An arginine on a β-strand, set among serine, tyrosine and phenylalanine side chains, marked the binding site on this FABP domain-containing protein from Cyclophyllidea. The site also spanned hydrophobic helices and several loops, and the binder was a 122-residue nanobody. The structures and binding effects described here were computed rather than measured, so they are at best plausible estimates.

Target sequence: MEKFLGIWKVESNEDFHKFLNHFGVPSPLARLVASFGSTTEFSRIDENTYEIAISSVKGKTQAAFKLGEEFNEKCSGDTLLKSKITIDNGVMKHFQYGGNDDITTTRTINGELMTVIYNVGDLTCSRIYKRCTK

Starting nanobody: QVQLVESGGGLVQAGGSLRLSCAASGRTDSIDYMGWFRQAPGKERDIVAAIILFAGSTYYADSVKGRFTISRDNAKNTVYLQMNSLKPEDTAVYYCNALIFDIDRGPVPRSWGQGTQVTVSS

In silico complex, binder last:
Amino acid sequence: MEKFLGIWKVESNEDFHKFLNHFGVPSPLARLVASFGSTTEFSRIDENTYEIAISSVKGKTQAAFKLGEEFNEKCSGDTLLKSKITIDNGVMKHFQYGGNDDITTTRTINGELMTVIYNVGDLTCSRIYKRCTK
Amino acid sequence: QVQLVESGGGLVQAGGSLRLSCAASGRTDSIDYMGWFRQAPGKERDIVAAIILFAGSTYYADSVKGRFTISRDNAKNTVYLQMNSLKPEDTAVYYCNALIFDIDRGPVPRSWGQGTQVTVSS
């Protein structure tokens, strides 16, 4: 978990619009939405408890979690998903279910960059995040 | 949760006009996207027009550009589809759809209406 702590800002998203296409958003609008910035923050609350906070043009969401344990994650619009976050061999997997589709997000770190891969059914797309210096 | 109700469909002669309404209720302040889709018999559901509510950006399928206009009334949480110069090939059930999306996480509740029939006679 220690490598993931801190603030991460979207650096690039070459194919993230495909994720929105999966939900029926037409490509020109999906590309527009994908162009907005997003920030993910991981922080430690106590010895075994962490927080994920996500900020975008829609506002901020946050949830407390323990690795390997299910937690409720509030998405935009007050929808609650059941989520679980695990880390194995430096690879973070973030599972989300209870929505229309199950999503697995994989996060890996190489230096100051974090590669984020989204899987929904057969769809795979990615974003690159960069660590903020502050 | 968002509930959607379409209305305004009907029978119209080619060259005529109709205005469809999609009224949203429930957690409507969170809606980011509303779209109109149509499904003709034996065909898949196709996108017609859509709007990103917080940006005002719109999309139209090539087959309806210049003839159809999507608009909204924020006070009533309603989007409209003004359909002008209607053709027989516009005959379909029209559905509206709404998304609440988290740009960073993806999965969001989707809502579909029950549909409204539009029939264009030649």
């Amino acid at each position: 978990m220690e490598k993931f702590l801190g603030i991460w800002k979207v650096e690039s998203n070459e194919d993230f619009h495909k994720f929105l296409n999966h939900f029926g958003v037409p490509s020109p609008l999906a590309r527009l939405v994908a162009s907005f910035g997003s920030t993910t923050e991981f922080s430690r609350i106590d010895e075994n408890t962490y927080e994920i906070a996500i900020s975008s043009v829609k506002g901020k969401t946050q949830a407390a979690f323990k690795l390997g344990e299910e937690f409720n994650e509030k998405c935009s619009g007050d929808t609650l998903l059941k989520s679980k976050i695990t880390i194995d061999n430096g690879v973070m997997k973030h599972f989300q279910y209870g929505g229309n589709d199950d999503i697995t997000t994989t996060r890996t770190i190489n230096g100051e960059l974090m590669t984020v891969i989204y899987n929904v059914g057969d769809l795979t797309c990615s974003r690159i995040y960069k660590r903020c210096t502050k | 949760q968002v509930q959607l109700v379409e209305s305004g469909g009907g029978l119209v002669q080619a060259g005529g006009s109709l205005r469809l309404s999609c009224a949203a209720s429930g957690r409507t302040d969170s809606i980011d996207y509303m779209g109109w889709f149509r499904q003709a018999p034996g065909k898949e559901r196709d996108i017609v027009a859509a709007i990103i509510l917080f940006a005002g950006s719109t999309y139209y399928a090539d087959s309806v550009k210049g003839r159809f206009t999507i608009s909204r009334d924020n006070a009533k949480n309603t989007v409209y589809l003004q359909m002008n110069s209607l053709k027989p090939e516009d005959t379909a059930v029209y559905y509206c759809n709404a998304l609440i999306f988290d740009i960073d996480r993806g999965p969001v509740p989707r809502s579909w209406g029950q549909g409204t029939q539009v029939t264009v006679s030649s």

Numbering is sequential along each chain, not by an antibody scheme. Each variant was made from, and compared with, the best design so far, called the template. Changed residues always belong to the nanobody and their contact partners to the target.

The first variant, L99->G/R110->L, replaced two CDR3 residues that rested against the target's F23. It was judged likely to be detrimental to binding. G99 made no stable contact and L110 lay against G24 instead, so uncovering the F23 ring may have been the cost.

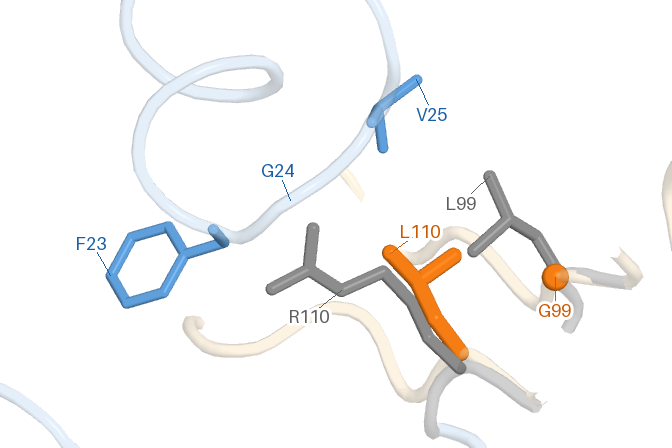
L99->G/R110->L near target F23, G24 and V25, with the old binder overlaid on the new pose (old side chains gray, new orange, target blue). The close-ups each come from a single predicted structure, whose polar contacts are dashed; only those that persist from model to model count as bonds in the text.

In CDR1, S30 grazed K58 and G77, while in CDR2, Y59 covered P26, P28 and L29. Following S30->A/Y59->R, predicted binding was reduced, and the nanobody could not be placed reliably. A charged arginine plausibly suited that nonpolar patch poorly, although the two changes were not separated.

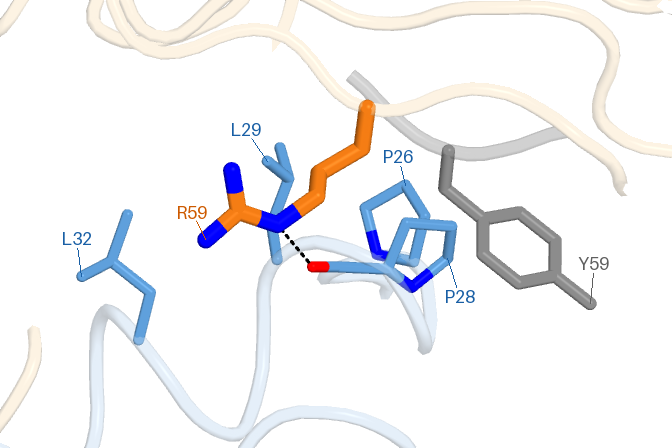
Y59->R beside target P26, P28, L29 and L32.

I100->P altered a CDR3 residue that only brushed S76 and G77. The variant's modelled grip was looser than before. Proline lay against S76, and the nanobody's I103 gained F16 and L20. These contacts did not explain the decline, though proline may have constrained the loop unfavorably.

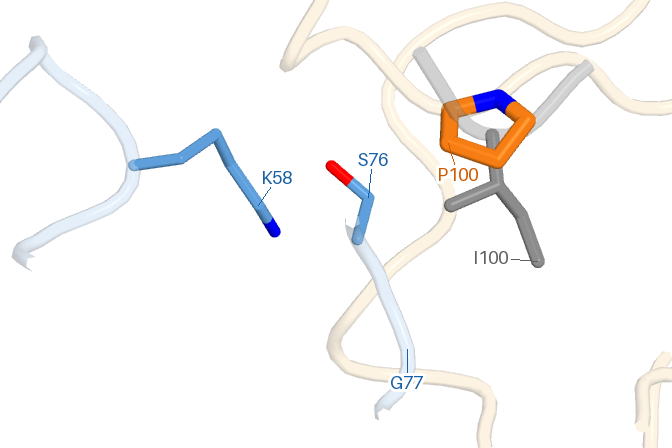
I100->P near target K58, S76 and G77.

Y33->S/R105->K changed two well-connected residues. Y33 in CDR1 lay on V25 and P26 and hydrogen-bonded to the G24 backbone; R105 in CDR3 touched I54 and Q96, hydrogen-bonded to T61 and formed a salt bridge with E73. The computed effect was unfavorable, and no dependable pose emerged. Serine lacks the ring and lysine the branched hydrogen-bonding tip, and either loss could have been responsible.

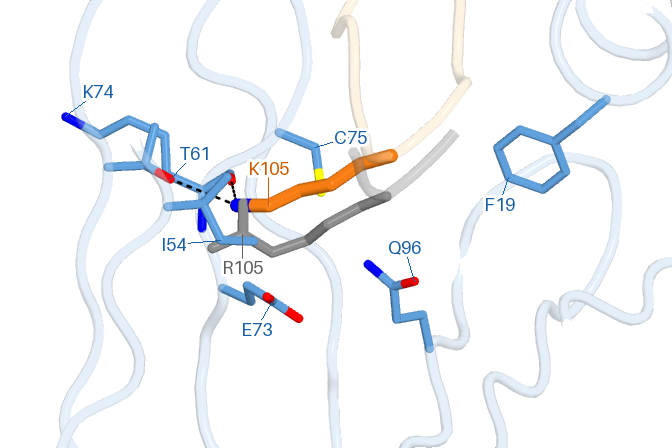
R105->K among target F19, I54, T61, E73, K74, C75 and Q96.

In CDR3, G106 barely reached the target's F19, F23 and I103, and P109 skimmed T79 and N100. Introducing G106->Y/P109->E was predicted to raise binding, and this variant became the template. Y106 settled against F19 and I103, while E109 remained peripheral. Filling hydrophobic space that glycine had left empty was the likelier explanation, even though the nanobody's R105 lost I54, T61 and E73.

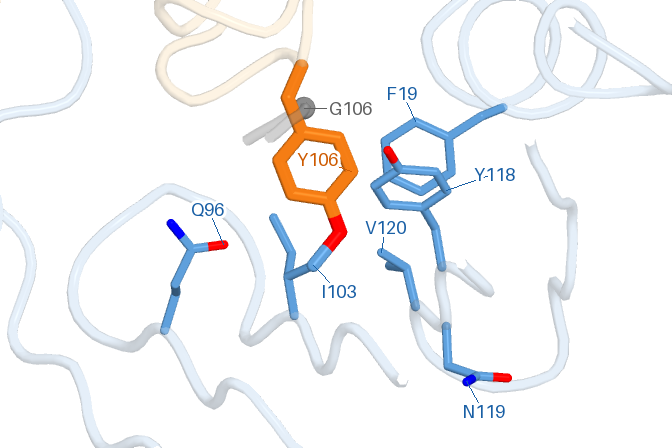
G106->Y with target F19, Q96, I103, Y118 and V120.

R27->K/L99->R replaced a CDR1 arginine hydrogen-bonded to T79 and the S76 backbone, and a leucine now only glancing F23 and V25. Versus the template, it was predicted to bind far worse, with no trustworthy pose. Lysine may have failed to reproduce the hydrogen bonds, or arginine may have brought charge into cramped, nonpolar surroundings.

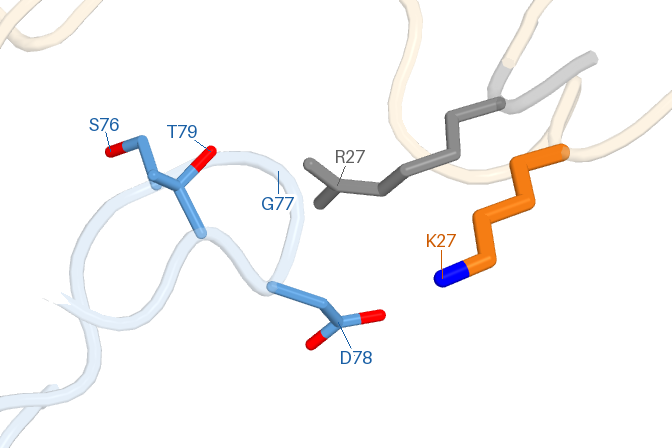
R27->K beside target S76, G77, D78 and T79.

D32->E lengthened the CDR1 side chain that formed a salt bridge with K58. It was likely, by the prediction, to be detrimental. The bridge survived, but the nanobody's D102 lost C75 and its I103 lost I54 and S56. The extra methylene perhaps nudged CDR3 out of position.

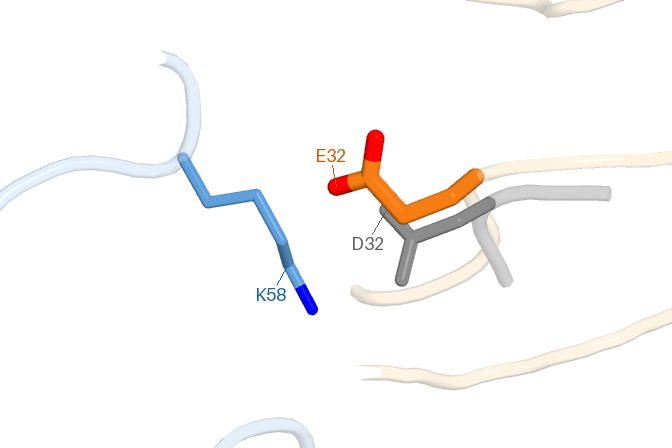
D32->E facing target K58.

The next variant altered the tyrosine covering P26, P28 and L29 and the one against the target's F19 and I103. Following Y59->I/Y106->W, modelled binding was reduced. I59 lost P26, while W106 added F16, L20 and F23 in a shifted pose. Additional contacts thus did not guarantee a gain: tryptophan may have been too bulky, or the loss of the ring at 59 may have dominated.

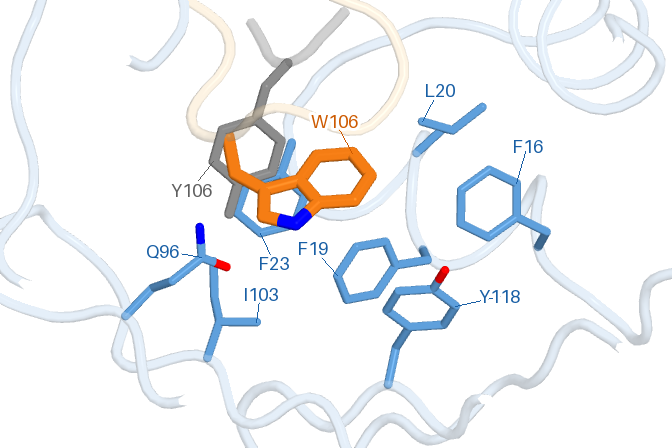
Y106->W among target F16, F19, L20, F23, Q96, I103 and Y118, with the old binder overlaid on the new pose.

L99->F enlarged the leucine at the edge of F23 and V25. The variant's predicted grip was far looser. F99 met G24, the pose moved, and the nanobody's I52 and Y59 lost V33 and P26, respectively. Together with the glycine and arginine variants, this suggested a space sized for leucine, despite its sparse contacts.

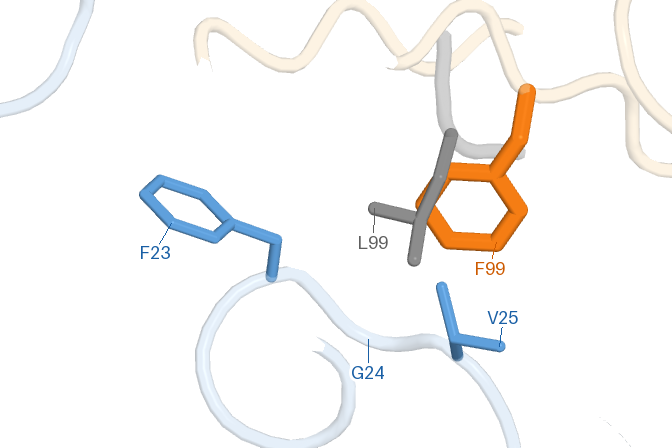
L99->F near target F23, G24 and V25.

F101->Y/D104->G changed two CDR3 residues. F101 rested on L20 and V33, with backbone hydrogen bonds to K58 and S76. D104 touched I54, hydrogen-bonded to S38 and Y129, and formed a salt bridge with the strand arginine, R127. The expected effect on binding was unfavorable. Y101 kept the hydrophobic contacts but lost the backbone bonds, and G104 hardly reached the target. Leaving R127 without its counter-charge was a plausible cause, though not an isolated one.

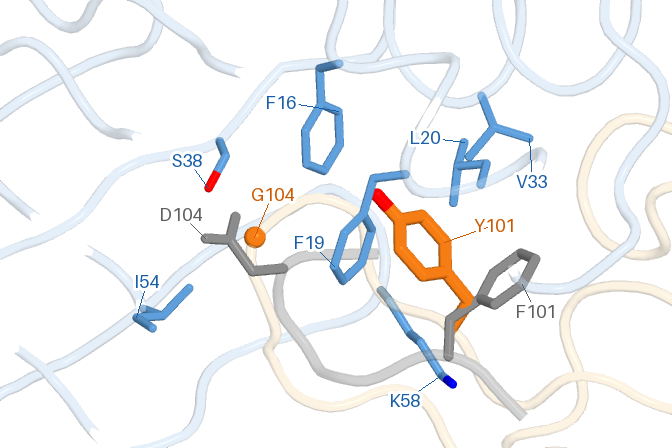
F101->Y/D104->G with target F16, F19, L20, V33, S38, I54 and K58.

F54 in CDR2 leaned on F36, and Y106 on the target's F19 and I103. Introducing F54->W/Y106->M was predicted to raise binding, and both changes entered the template. W54 spanned V33, F36 and V57, while M106 added F16, Y118 and V120 to the tyrosine's partners. A broader ring on one patch and a flexible chain in the other probably fitted more closely, but their separate shares were unknown.

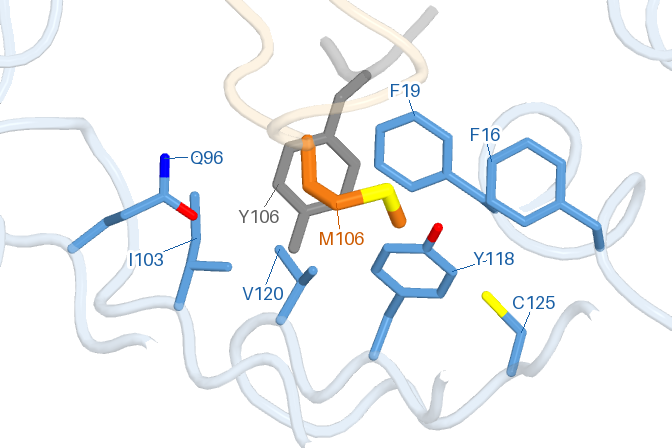
Y106->M among target F16, F19, Q96, I103, Y118, V120 and C125.

D104->E/V108->I lengthened the acid engaging S38, I54 and R127, and the CDR3 valine lying on F19 and F23. Versus the template, it was predicted to bind about equally well, and it was not carried forward. In a shifted pose, E104 kept the salt bridge and added Y129, whereas I108 lost both rings but kept its backbone bond to N100. Gains and losses may have cancelled.

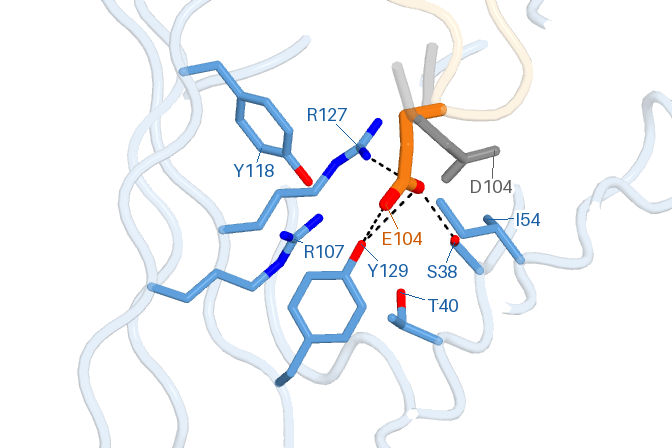
D104->E with target S38, T40, I54, R107, Y118, R127 and Y129.

Y59->Q changed only the tyrosine over P26, P28 and L29. It was predicted to be detrimental to binding. Glutamine reached the same residues, but presumably could not match a flat aromatic face against prolines, a reading consistent with the arginine and isoleucine variants.

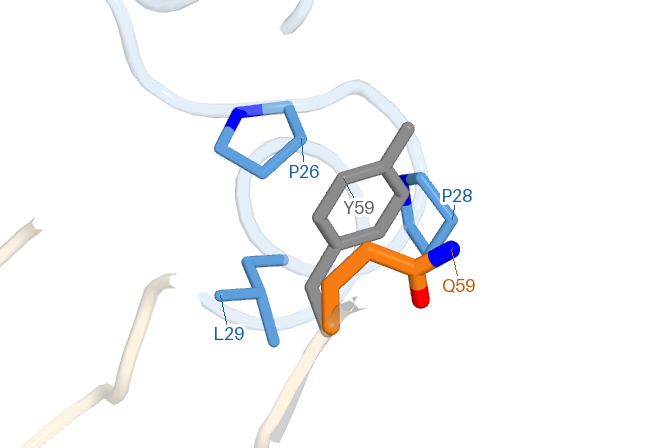
Y59->Q over target P26, P28 and L29.

P107 in CDR3 touched the target's C75, L81 and I103. Following P107->Y, computed binding was enhanced, and the variant became the template. Y107 kept C75 and L81 and exchanged I103 for T79 and G99, while the nanobody's R105 gained a hydrogen bond to the K74 backbone. The larger ring apparently covered loop surface beyond proline's reach.

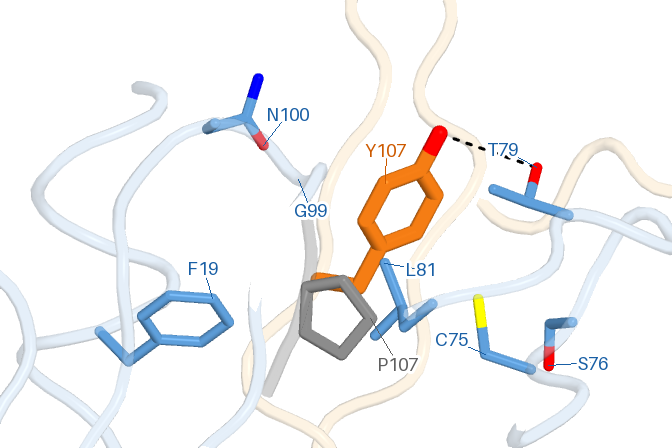
P107->Y near target C75, S76, T79, L81, G99 and N100.

F101->P removed the ring resting on L20 and V33. The variant's modelled grip was looser. Proline retained a backbone bond to K58 but lost both hydrophobic partners, and the nanobody's I52 and W54 also lost V33. The ring therefore seemed to support a cluster shared by CDR2 and CDR3.

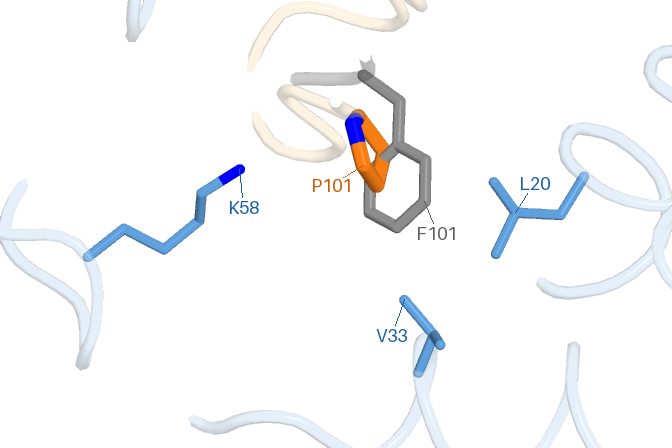
F101->P near target L20, V33 and K58.

The best design overall carried F54->W/G106->M/P107->Y/P109->E. It was predicted to bind far better than the starting nanobody, with a confidently modelled interface.

Final nanobody: QVQLVESGGGLVQAGGSLRLSCAASGRTDSIDYMGWFRQAPGKERDIVAAIILWAGSTYYADSVKGRFTISRDNAKNTVYLQMNSLKPEDTAVYYCNALIFDIDRMYVERSWGQGTQVTVSS

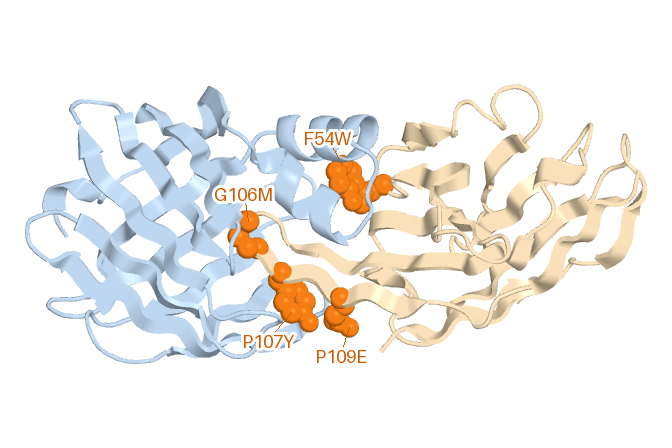
The final complex, with the target pale blue, the nanobody pale orange and side chains that differ from the start as orange spheres.

For this target, the predictions favored a binder whose CDR3 combined hydrophobic filling with paired charges. Methionine at 106 suited the pocket around the target's F16, F19 and Y118, tyrosine at 107 suited C75 and L81, and phenylalanine at 101 suited L20 and V33. The charged partners were an acid at 104 for R127, arginine at 105 for E73 and aspartate at 32 for K58, with R27 contacting the G77 loop. Aromatic rings at 33, 54 and 59 covered the nonpolar surface from V25 to F36, although several of these preferences rested on paired changes. The predictions argued against replacing L99 or Y59, lengthening D32, removing the acid at 104, or placing proline at 100 or 101.